The target was the DUF2442 domain-containing protein from Sphingobacterium.

Target sequence: METPLPIKDLILFRLYTGKPIFELEIFENFTEDLTFLLEEKMIVPLNKYIQFDYPYDFELTERGLKHLFR

Starting minibinder sequence: MPEVREATEEEKKELEKEVDEVEEEVKELLAEEEISPATKMAMISDLSDKALELLRRVKKVNLPELSQRLTNAGYQLYEAFIAVGKVYMAEKQ

Here is the predicted structure of the unmutated complex.
């Protein structure tokens, strides 16, 4: 049994480093953890009217940054 | 997720070699103490990206031992990133 990676933290990590987060879709919990981060206001979507590269630009909030380095 | 298929013996050898290389790069990077925290964070991020890409390839061919090794390497990189990031953030105060 594989040790699970903390997907919430990987999302924050990749946003902090400017890397695509949707490569993490290979993990079953990705959607749930992304939703959790949005609901907890640790990330926010960038302008949802931007539809280039479908539509997955997010930005860390101060809350998200503090969580990443807690 | 794409449909999983069985790896050929050649694919298995190639992927195992690549996993060996990632694990060695992780060990070398984590042992490095003469680069700045910012540089080390960037290098950890790039190596994490490499490990993730390899993990995607390994998962397509159902090689669970290799998947576990890469997952472990990813965990080490994440923990190191956080440790170095705390140093970086403190130096920016």
């Amino acid at each position: 049994m594989e040790t699970p990676l903390p997907i919430k933290d990987l999302i924050l990590f990749r946003l902090y480093t400017g890397k695509p987060i949707f490569e993490l879709e290979i993990f079953e919990n990705f959607t749930e953890d992304l939703t959790f981060l949005l609901e907890e206001k640790m990330i926010v979507p960038l302008n949802k009217y931007i539809q280039f590269d479908y539509p997955y630009d997010f930005e860390l909030t101060e809350r998200g940054l503090k969580h990443l380095f807690r | 997720m794409p449909e999983v298929r069985e790896a050929t013996e050649e694919e298995k050898k190639e992927l195992e070699k690549e996993v060996d290389e990632v694990e060695e790069e992780v060990k070398e990077l984590l042992a490095e103490e003469e680069i700045s925290p910012a540089t080390k964070m960037a290098m950890i991020s790039d190596l994490s990206d490499k490990a993730l890409e390899l993990l995607r390839r390994v998962k397509k061919v159902n090689l669970p031992e290799l998947s576990q090794r890469l997952t472990n390497a990813g965990y080490q990189l994440y923990e190191a990133f956080i440790a170095v990031g705390k140093v970086y953030m403190a130096e920016k105060q």

All structures and binding outcomes described here were computed rather than measured.

## Variant 1

The binder received p.Gln68His and p.Tyr75Pro in helix 3. Gln68 had grazed target Met1 and Glu2, while Tyr75 had rested on target Leu5 and Pro6. The pair was predicted to make a looser binder than the starting sequence, which remained the working design. No reliable complex emerged. Proline removes the aromatic ring and lacks the backbone NH needed for helical hydrogen bonding, making it the likelier cause, although neither mutation was tested alone.

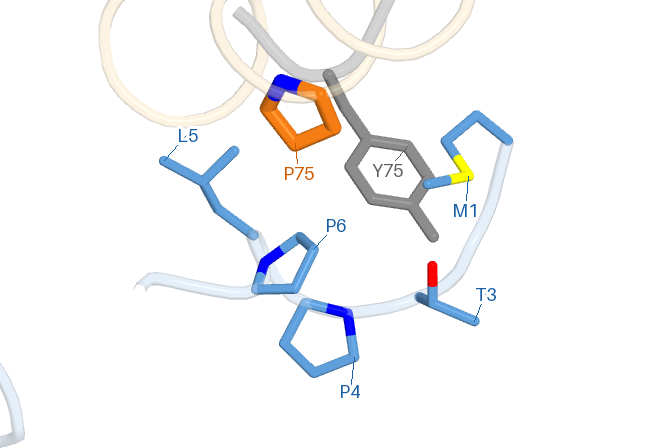
The p.Tyr75Pro site, with the old side chain gray, the new one orange, and target residues including Leu5 and Pro6 blue. These views use one predicted model apiece and draw its polar contacts as dashes; only those that persist from model to model count as bonds in the text.

## Variant 2

This variant combined p.Ser45Ala in helix 2 with p.Thr71Glu and p.Tyr78Phe in helix 3. Ser45 had hydrogen-bonded to target Thr17, Thr71 had contacted target Leu5, and Tyr78 had covered target Pro6, Asp9 and Leu10. Against the working design, it was computed to be far better, and all three mutations were carried forward. Ala45 still met target Thr17, Glu71 made only marginal contact, Phe78 lay against target Asp9, Phe13 and Leu68, and binder Met89 reached target Phe69. Removing hydroxyls may have eased burial against a largely nonpolar surface, but individual contributions were unresolved.

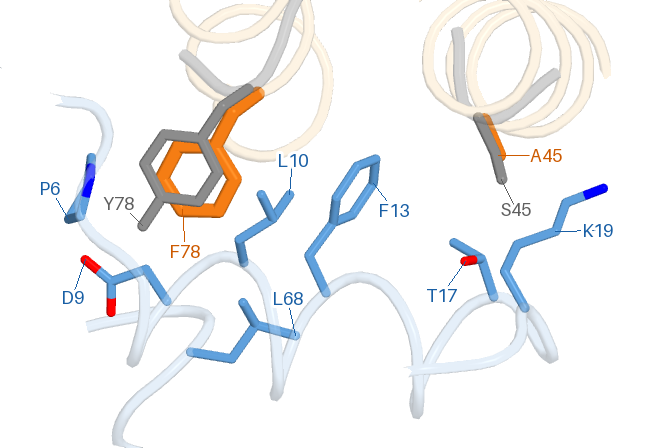
The p.Tyr78Phe and p.Ser45Ala sites with target Asp9, Phe13, Thr17 and Leu68.

## Variant 3

The mutation p.Asn72Asp altered a helix 3 residue that had only brushed target Glu2. The variant was expected to bind about as tightly as the working design and was not adopted. Asp72 made no persistent contact, suggesting that this peripheral position contributed little.

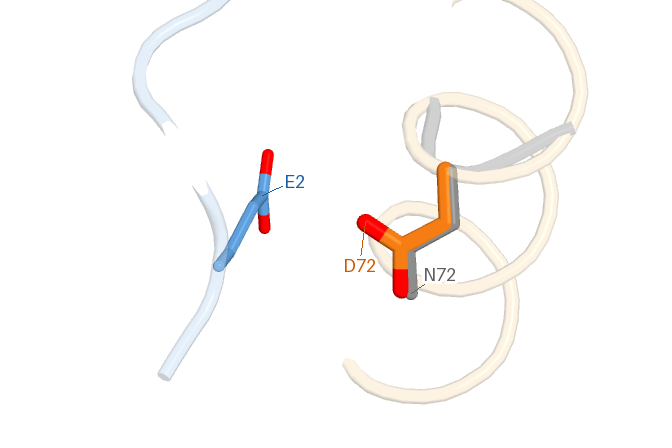
The p.Asn72Asp site with target Glu2.

## Variant 4

Helix 3 received p.Glu71Leu, p.Phe78Glu and p.Gly85Trp. Glu71 had skimmed target Leu5 and Phe27, Phe78 had engaged target Asp9, Phe13 and Leu68, and Gly85 had just reached target Phe69. Predicted binding fell sharply relative to the working design, which was retained. The binder could not be placed with confidence. Glu78 would bring a negative charge beside target Asp9 and hydrophobic side chains, while Trp85 might crowd target Phe69.

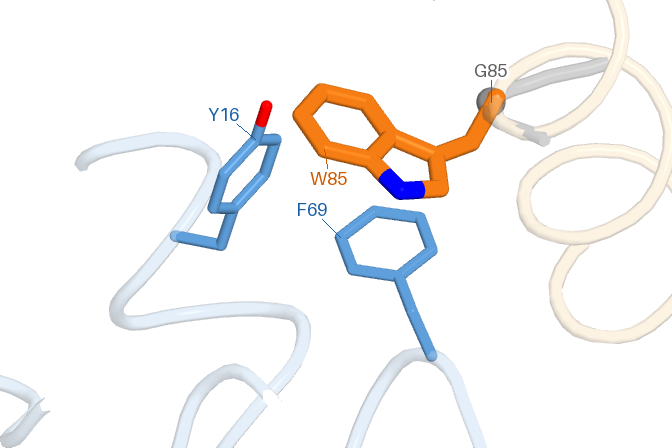
The p.Gly85Trp mutation overlaid on the earlier pose, with target Tyr16 and Phe69.

## Variant 5

The mutations were p.Arg56Met, p.Glu71Gly and p.Asn72Asp. Arg56, in helix 2, had hydrogen-bonded to the backbone of target Glu23 and leaned on that residue and Ile26; binder Glu71 and Asn72 had made only glancing contacts. Together they were predicted to loosen binding, leaving the working design unchanged. Met56 kept the packing without the hydrogen bond, Gly71 had no stable partner, and Asp72 approached the similarly charged target Glu2. Binder Leu52 and Leu55 also lost target Glu23 and Ile26, respectively. The missing hydrogen bond and glycine's poor helix propensity may both have contributed.

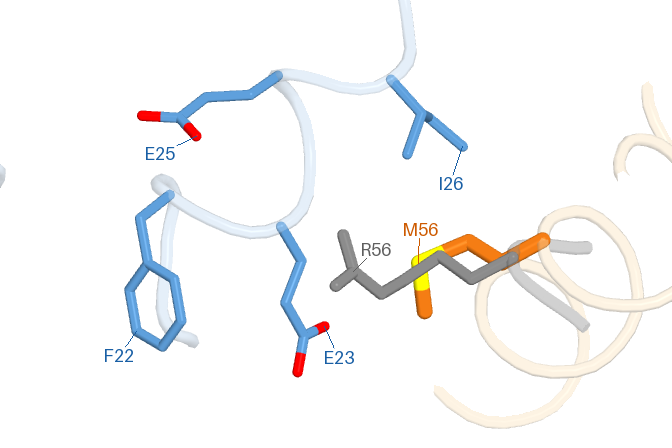
The p.Arg56Met site with target Glu23 and Ile26.

## Variant 6

Here p.Lys59Arg in helix 2 accompanied p.Phe78Asp. Lys59 had lain along target Ile26, and Phe78 against target Asp9, Phe13 and Leu68. The computed result was far worse than the working design, and both mutations were discarded. No dependable binding arrangement was obtained. Because lysine to arginine preserves charge, the more plausible cause was, as in variant 4, an acid replacing the ring near target Asp9.

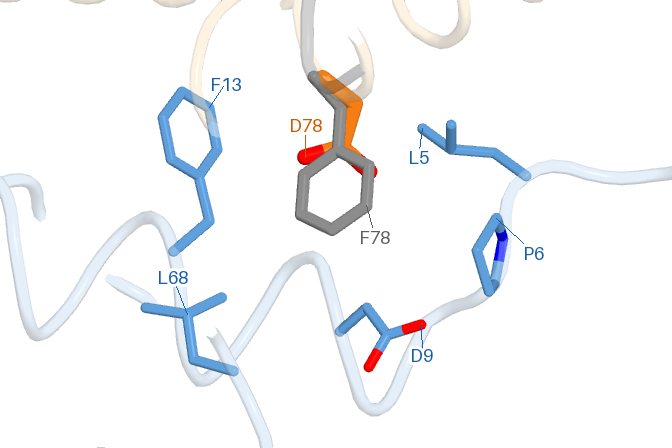
The p.Phe78Asp mutation overlaid on the earlier pose, with target Asp9, Phe13 and Leu68.

## Variant 7

This variant paired p.Glu53Lys in helix 2 with p.Glu91Ala in helix 3. Glu53 had sat near another acid, target Glu23, whereas Glu91 had no lasting target contact. The variant was expected to bind more tightly than the working design and replaced it. Lys53 formed a salt bridge with target Glu23, despite lying near the positive target Arg14, and Ala91 stayed out of contact. Turning repulsion into attraction probably explained the gain, although the mutations were not separated.

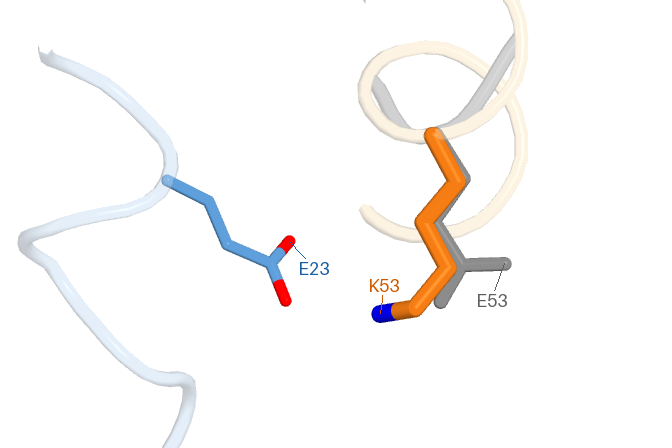
The p.Glu53Lys site with target Glu23.

## Variant 8

The binder received p.Leu52Phe and p.Leu55Gly in helix 2 and p.Ile82Lys in helix 3. Leu52 had contacted target Arg14, Glu23 and Leu24; Leu55, target Ile26 and Phe27; and Ile82, target Leu68 and Phe69. Modelled binding dropped far below that of the working design, which was kept. Phe52 shifted toward target Ile26 and Phe27, Gly55 lost contact, Lys82 scarcely reached the target, and binder Arg56 lost its backbone hydrogen bond. Thinner hydrophobic packing on both helices was a likely explanation.

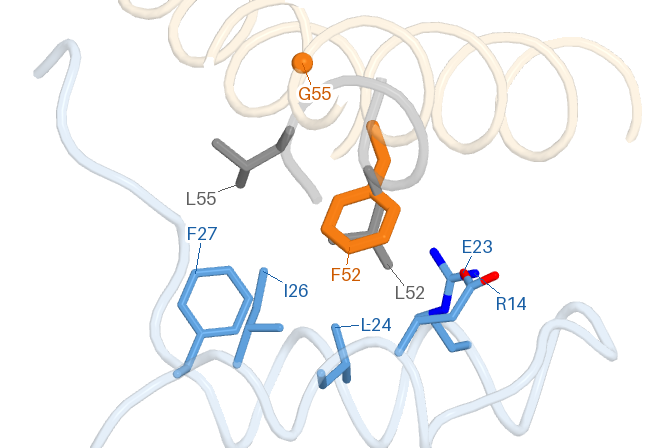
The p.Leu52Phe and p.Leu55Gly sites with target Leu24, Ile26 and Phe27.

## Variant 9

The mutations were p.Leu52Ala, p.Arg56Asp and p.Phe78Tyr. Leu52 had met target Arg14, Glu23 and Leu24, Arg56 had bonded to the target Glu23 backbone, and Phe78 had adjoined target Asp9, Phe13 and Leu68. The combination was predicted to give a much looser binder than the working design and was set aside. Its placement on the target was uncertain. Alanine would offer less packing, aspartate could repel target Glu23, and tyrosine restored a hydroxyl that may be costly to bury.

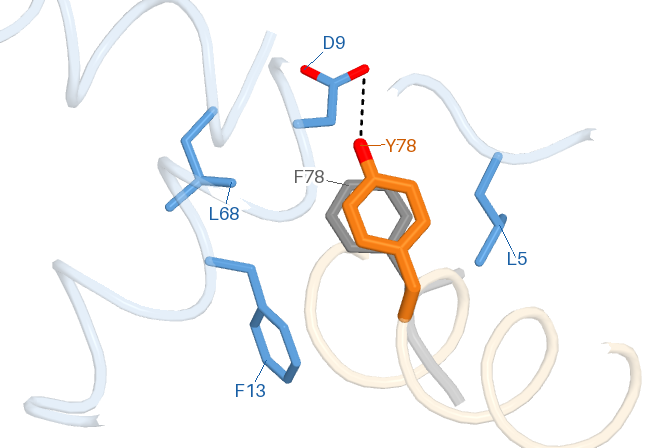
The p.Phe78Tyr site with target Asp9, Phe13 and Leu68.

## Variant 10

Tested alone, p.Leu52Phe replaced the leucine lying against target Arg14, Glu23 and Leu24. The prediction was worse than for the working design, so leucine stayed. Phe52 instead contacted target Leu10 and Phe27, while binder Leu55 lost its contact with that phenylalanine. The larger, rigid ring apparently disturbed neighboring packing, suggesting that shape mattered here as well as hydrophobicity.

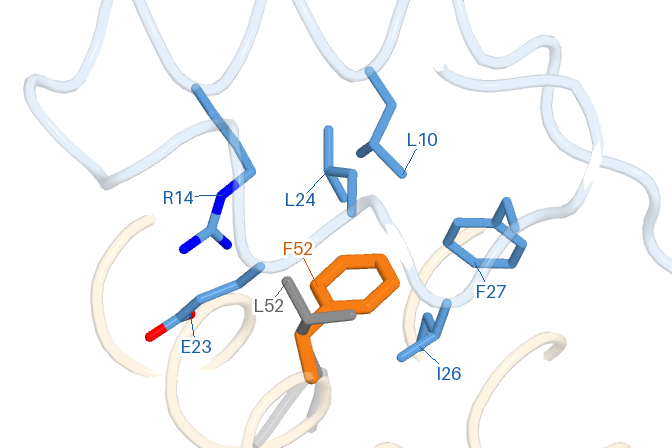
The p.Leu52Phe site with target Leu10, Leu24 and Phe27.

## Variant 11

In helix 3, p.Gly74Trp replaced a glycine that had lightly touched target Leu5. The variant was expected to bind more weakly than the working design and was not retained. Trp74 reached target Leu5, Leu10 and Phe13, but target Glu23 lost its packing with binder Leu52 and its hydrogen bond from binder Arg56. The added bulk may have gained local contacts at the expense of helix 2's fit.

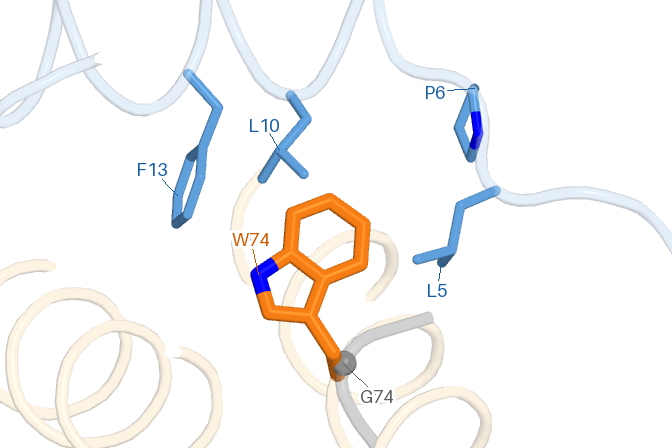
The p.Gly74Trp site with target Leu5, Leu10 and Phe13.

## Variant 12

Helix 2 received p.Ala45Asn, p.Leu52His and p.Lys53His. Ala45 had touched target Thr17, Leu52 had nestled against target Arg14, Glu23 and Leu24, and Lys53 had paired with that glutamate. Predicted binding declined steeply from the working design, which stood. Asn45 kept its contact, and His52 hydrogen-bonded to the target Glu23 backbone. His53 lost the salt bridge, binder Arg56 traded its backbone bond for a bridge to target Glu23, and binder Asp46 lost its bridge to target Lys19. Polarity at position 52 and rearranged charge pairs could each have been costly.

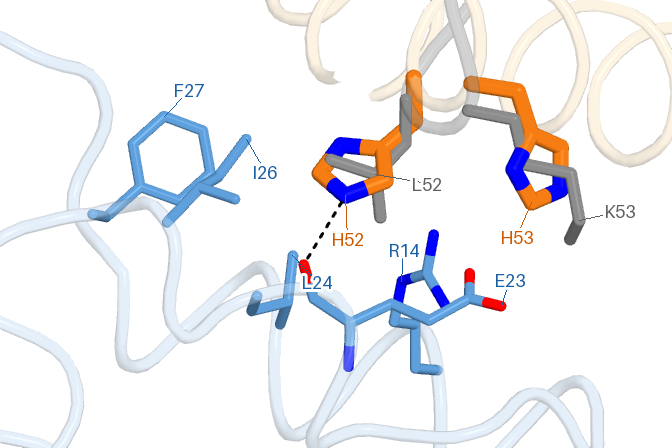
The p.Leu52His and p.Lys53His sites with target Arg14, Glu23 and Leu24.

## Variant 13

This variant combined p.Ser48Leu and p.Asp49Tyr in helix 2 with p.Ile82Lys. Ser48 had contacted target Phe13, Asp49 had formed a salt bridge with target Arg14, and Ile82 had covered target Leu68 and Phe69. The mutations were predicted to loosen binding greatly, and the working design was kept. Leu48 still met target Phe13, Tyr49 exchanged the salt bridge for packing and a hydrogen bond to target Glu23, and Lys82 largely disengaged. The lost ion pair and the charge at a hydrophobic site were plausible causes.

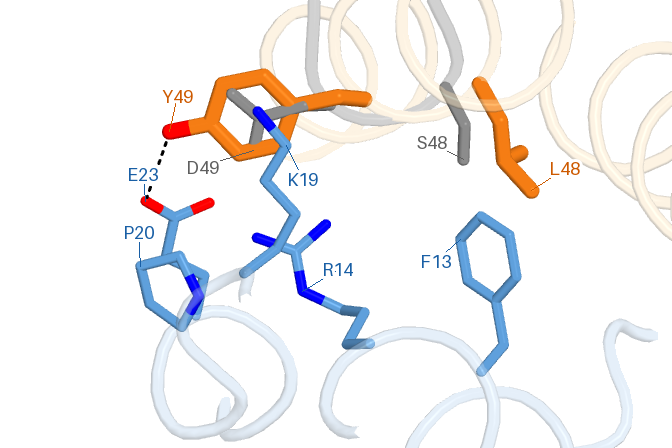
The p.Asp49Tyr and p.Ser48Leu sites with target Phe13, Arg14 and Glu23.

## Variant 14

The mutations were p.Arg56Lys and p.Tyr75Arg. Arg56 had engaged the target Glu23 backbone and Ile26, and Tyr75 had rested on target Leu5. The variant was computed to be roughly equivalent to the working design and was not adopted. Lys56 bridged to target Glu23 as binder Lys53 lost that pairing, and Arg75 bridged to target Glu2. The new salt bridges may have offset the lost interactions.

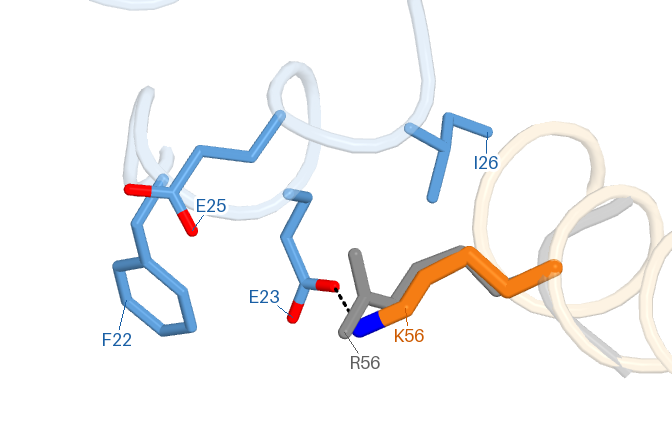
The p.Arg56Lys site with target Glu23 and Ile26.

## Variant 15

The single mutation p.Ser48Phe replaced a small polar residue adjoining target Phe13. The variant was expected to bind more tightly than the working design and succeeded it. Phe48 spanned target Leu10, Phe13 and Arg14, while binder Leu52 lost contact with that arginine. Binder Glu71 gained a hydrogen bond to target Thr3, and binder Phe78 reached target Pro6. The ring probably filled space that serine had left open.

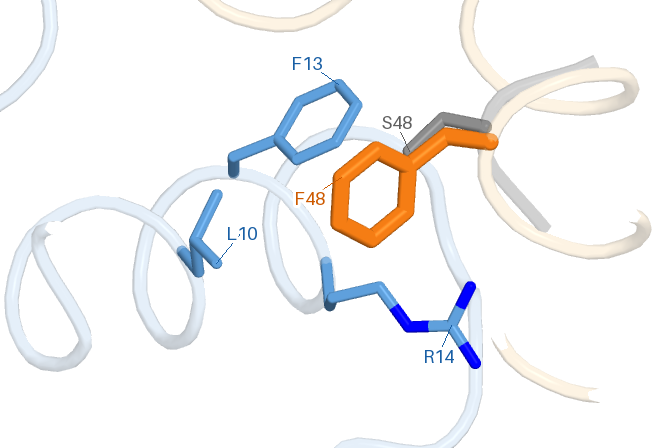
The p.Ser48Phe site with target Leu10, Phe13 and Arg14.

## Variant 16

Here p.Phe48Tyr accompanied p.Glu71Ala. Phe48 had covered target Leu10, Phe13 and Arg14, while Glu71 had hydrogen-bonded to target Thr3 and lain against Leu5 and Phe27. Predicted binding decreased relative to the working design, and neither mutation was kept. Tyr48 retained the same partners, but Ala71 only grazed target Leu5. Either the lost glutamate contacts or burial of the new hydroxyl could have been responsible.

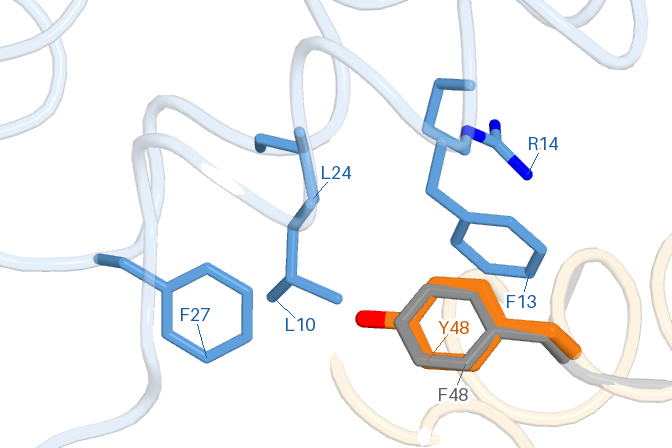
The p.Phe48Tyr site with target Leu10, Phe13 and Arg14.

## Resulting design and target preferences

The best design overall was variant 15, predicted to bind far better than the start. It carried p.Ser45Ala, p.Ser48Phe, p.Glu53Lys, p.Thr71Glu, p.Tyr78Phe and p.Glu91Ala.

Final sequence: MPEVREATEEEKKELEKEVDEVEEEVKELLAEEEISPATKMAMIADLFDKALKLLRRVKKVNLPELSQRLENAGYQLFEAFIAVGKVYMAAKQ

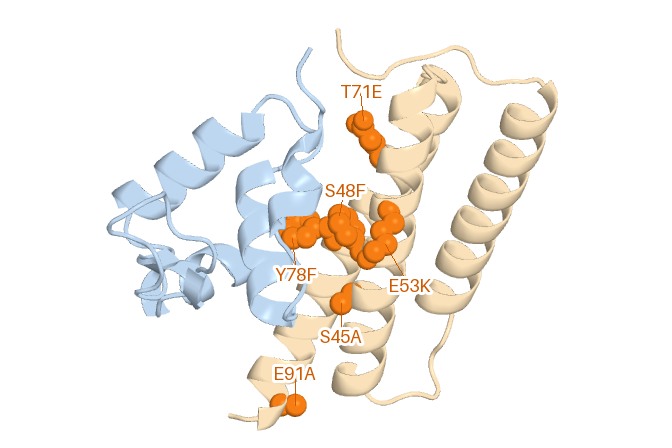
The final complex, with the target pale blue, the binder pale orange, and side chains differing from the start as orange spheres.

The predictions favored a hydrophobic face across binder helices 2 and 3. Phe48, Phe78 and the unvaried Phe81 gathered around target Phe13. Aliphatic residues flanked them: Leu52 on target Leu24, Leu55 on target Ile26 and Phe27, and Ile82 on target Leu68 and Phe69, with a small Ala45 against target Thr17.

Around this face, the favored design offered complementary polar groups: Asp46 and Asp49 for target Lys19 and Arg14, Lys53 and Arg56 for the side chain and backbone of target Glu23, and Glu71 for target Thr3.

Single mutations argued against phenylalanine at binder position 52 and tryptophan at 74. Less directly, combined mutations argued against acids at 56 or 78, lysine at 82, small or polar residues at 52, and new proline or glycine in the contacting helices. Added bulk was favored where it appeared to fill open space, and disfavored where it appeared to unsettle the existing fit.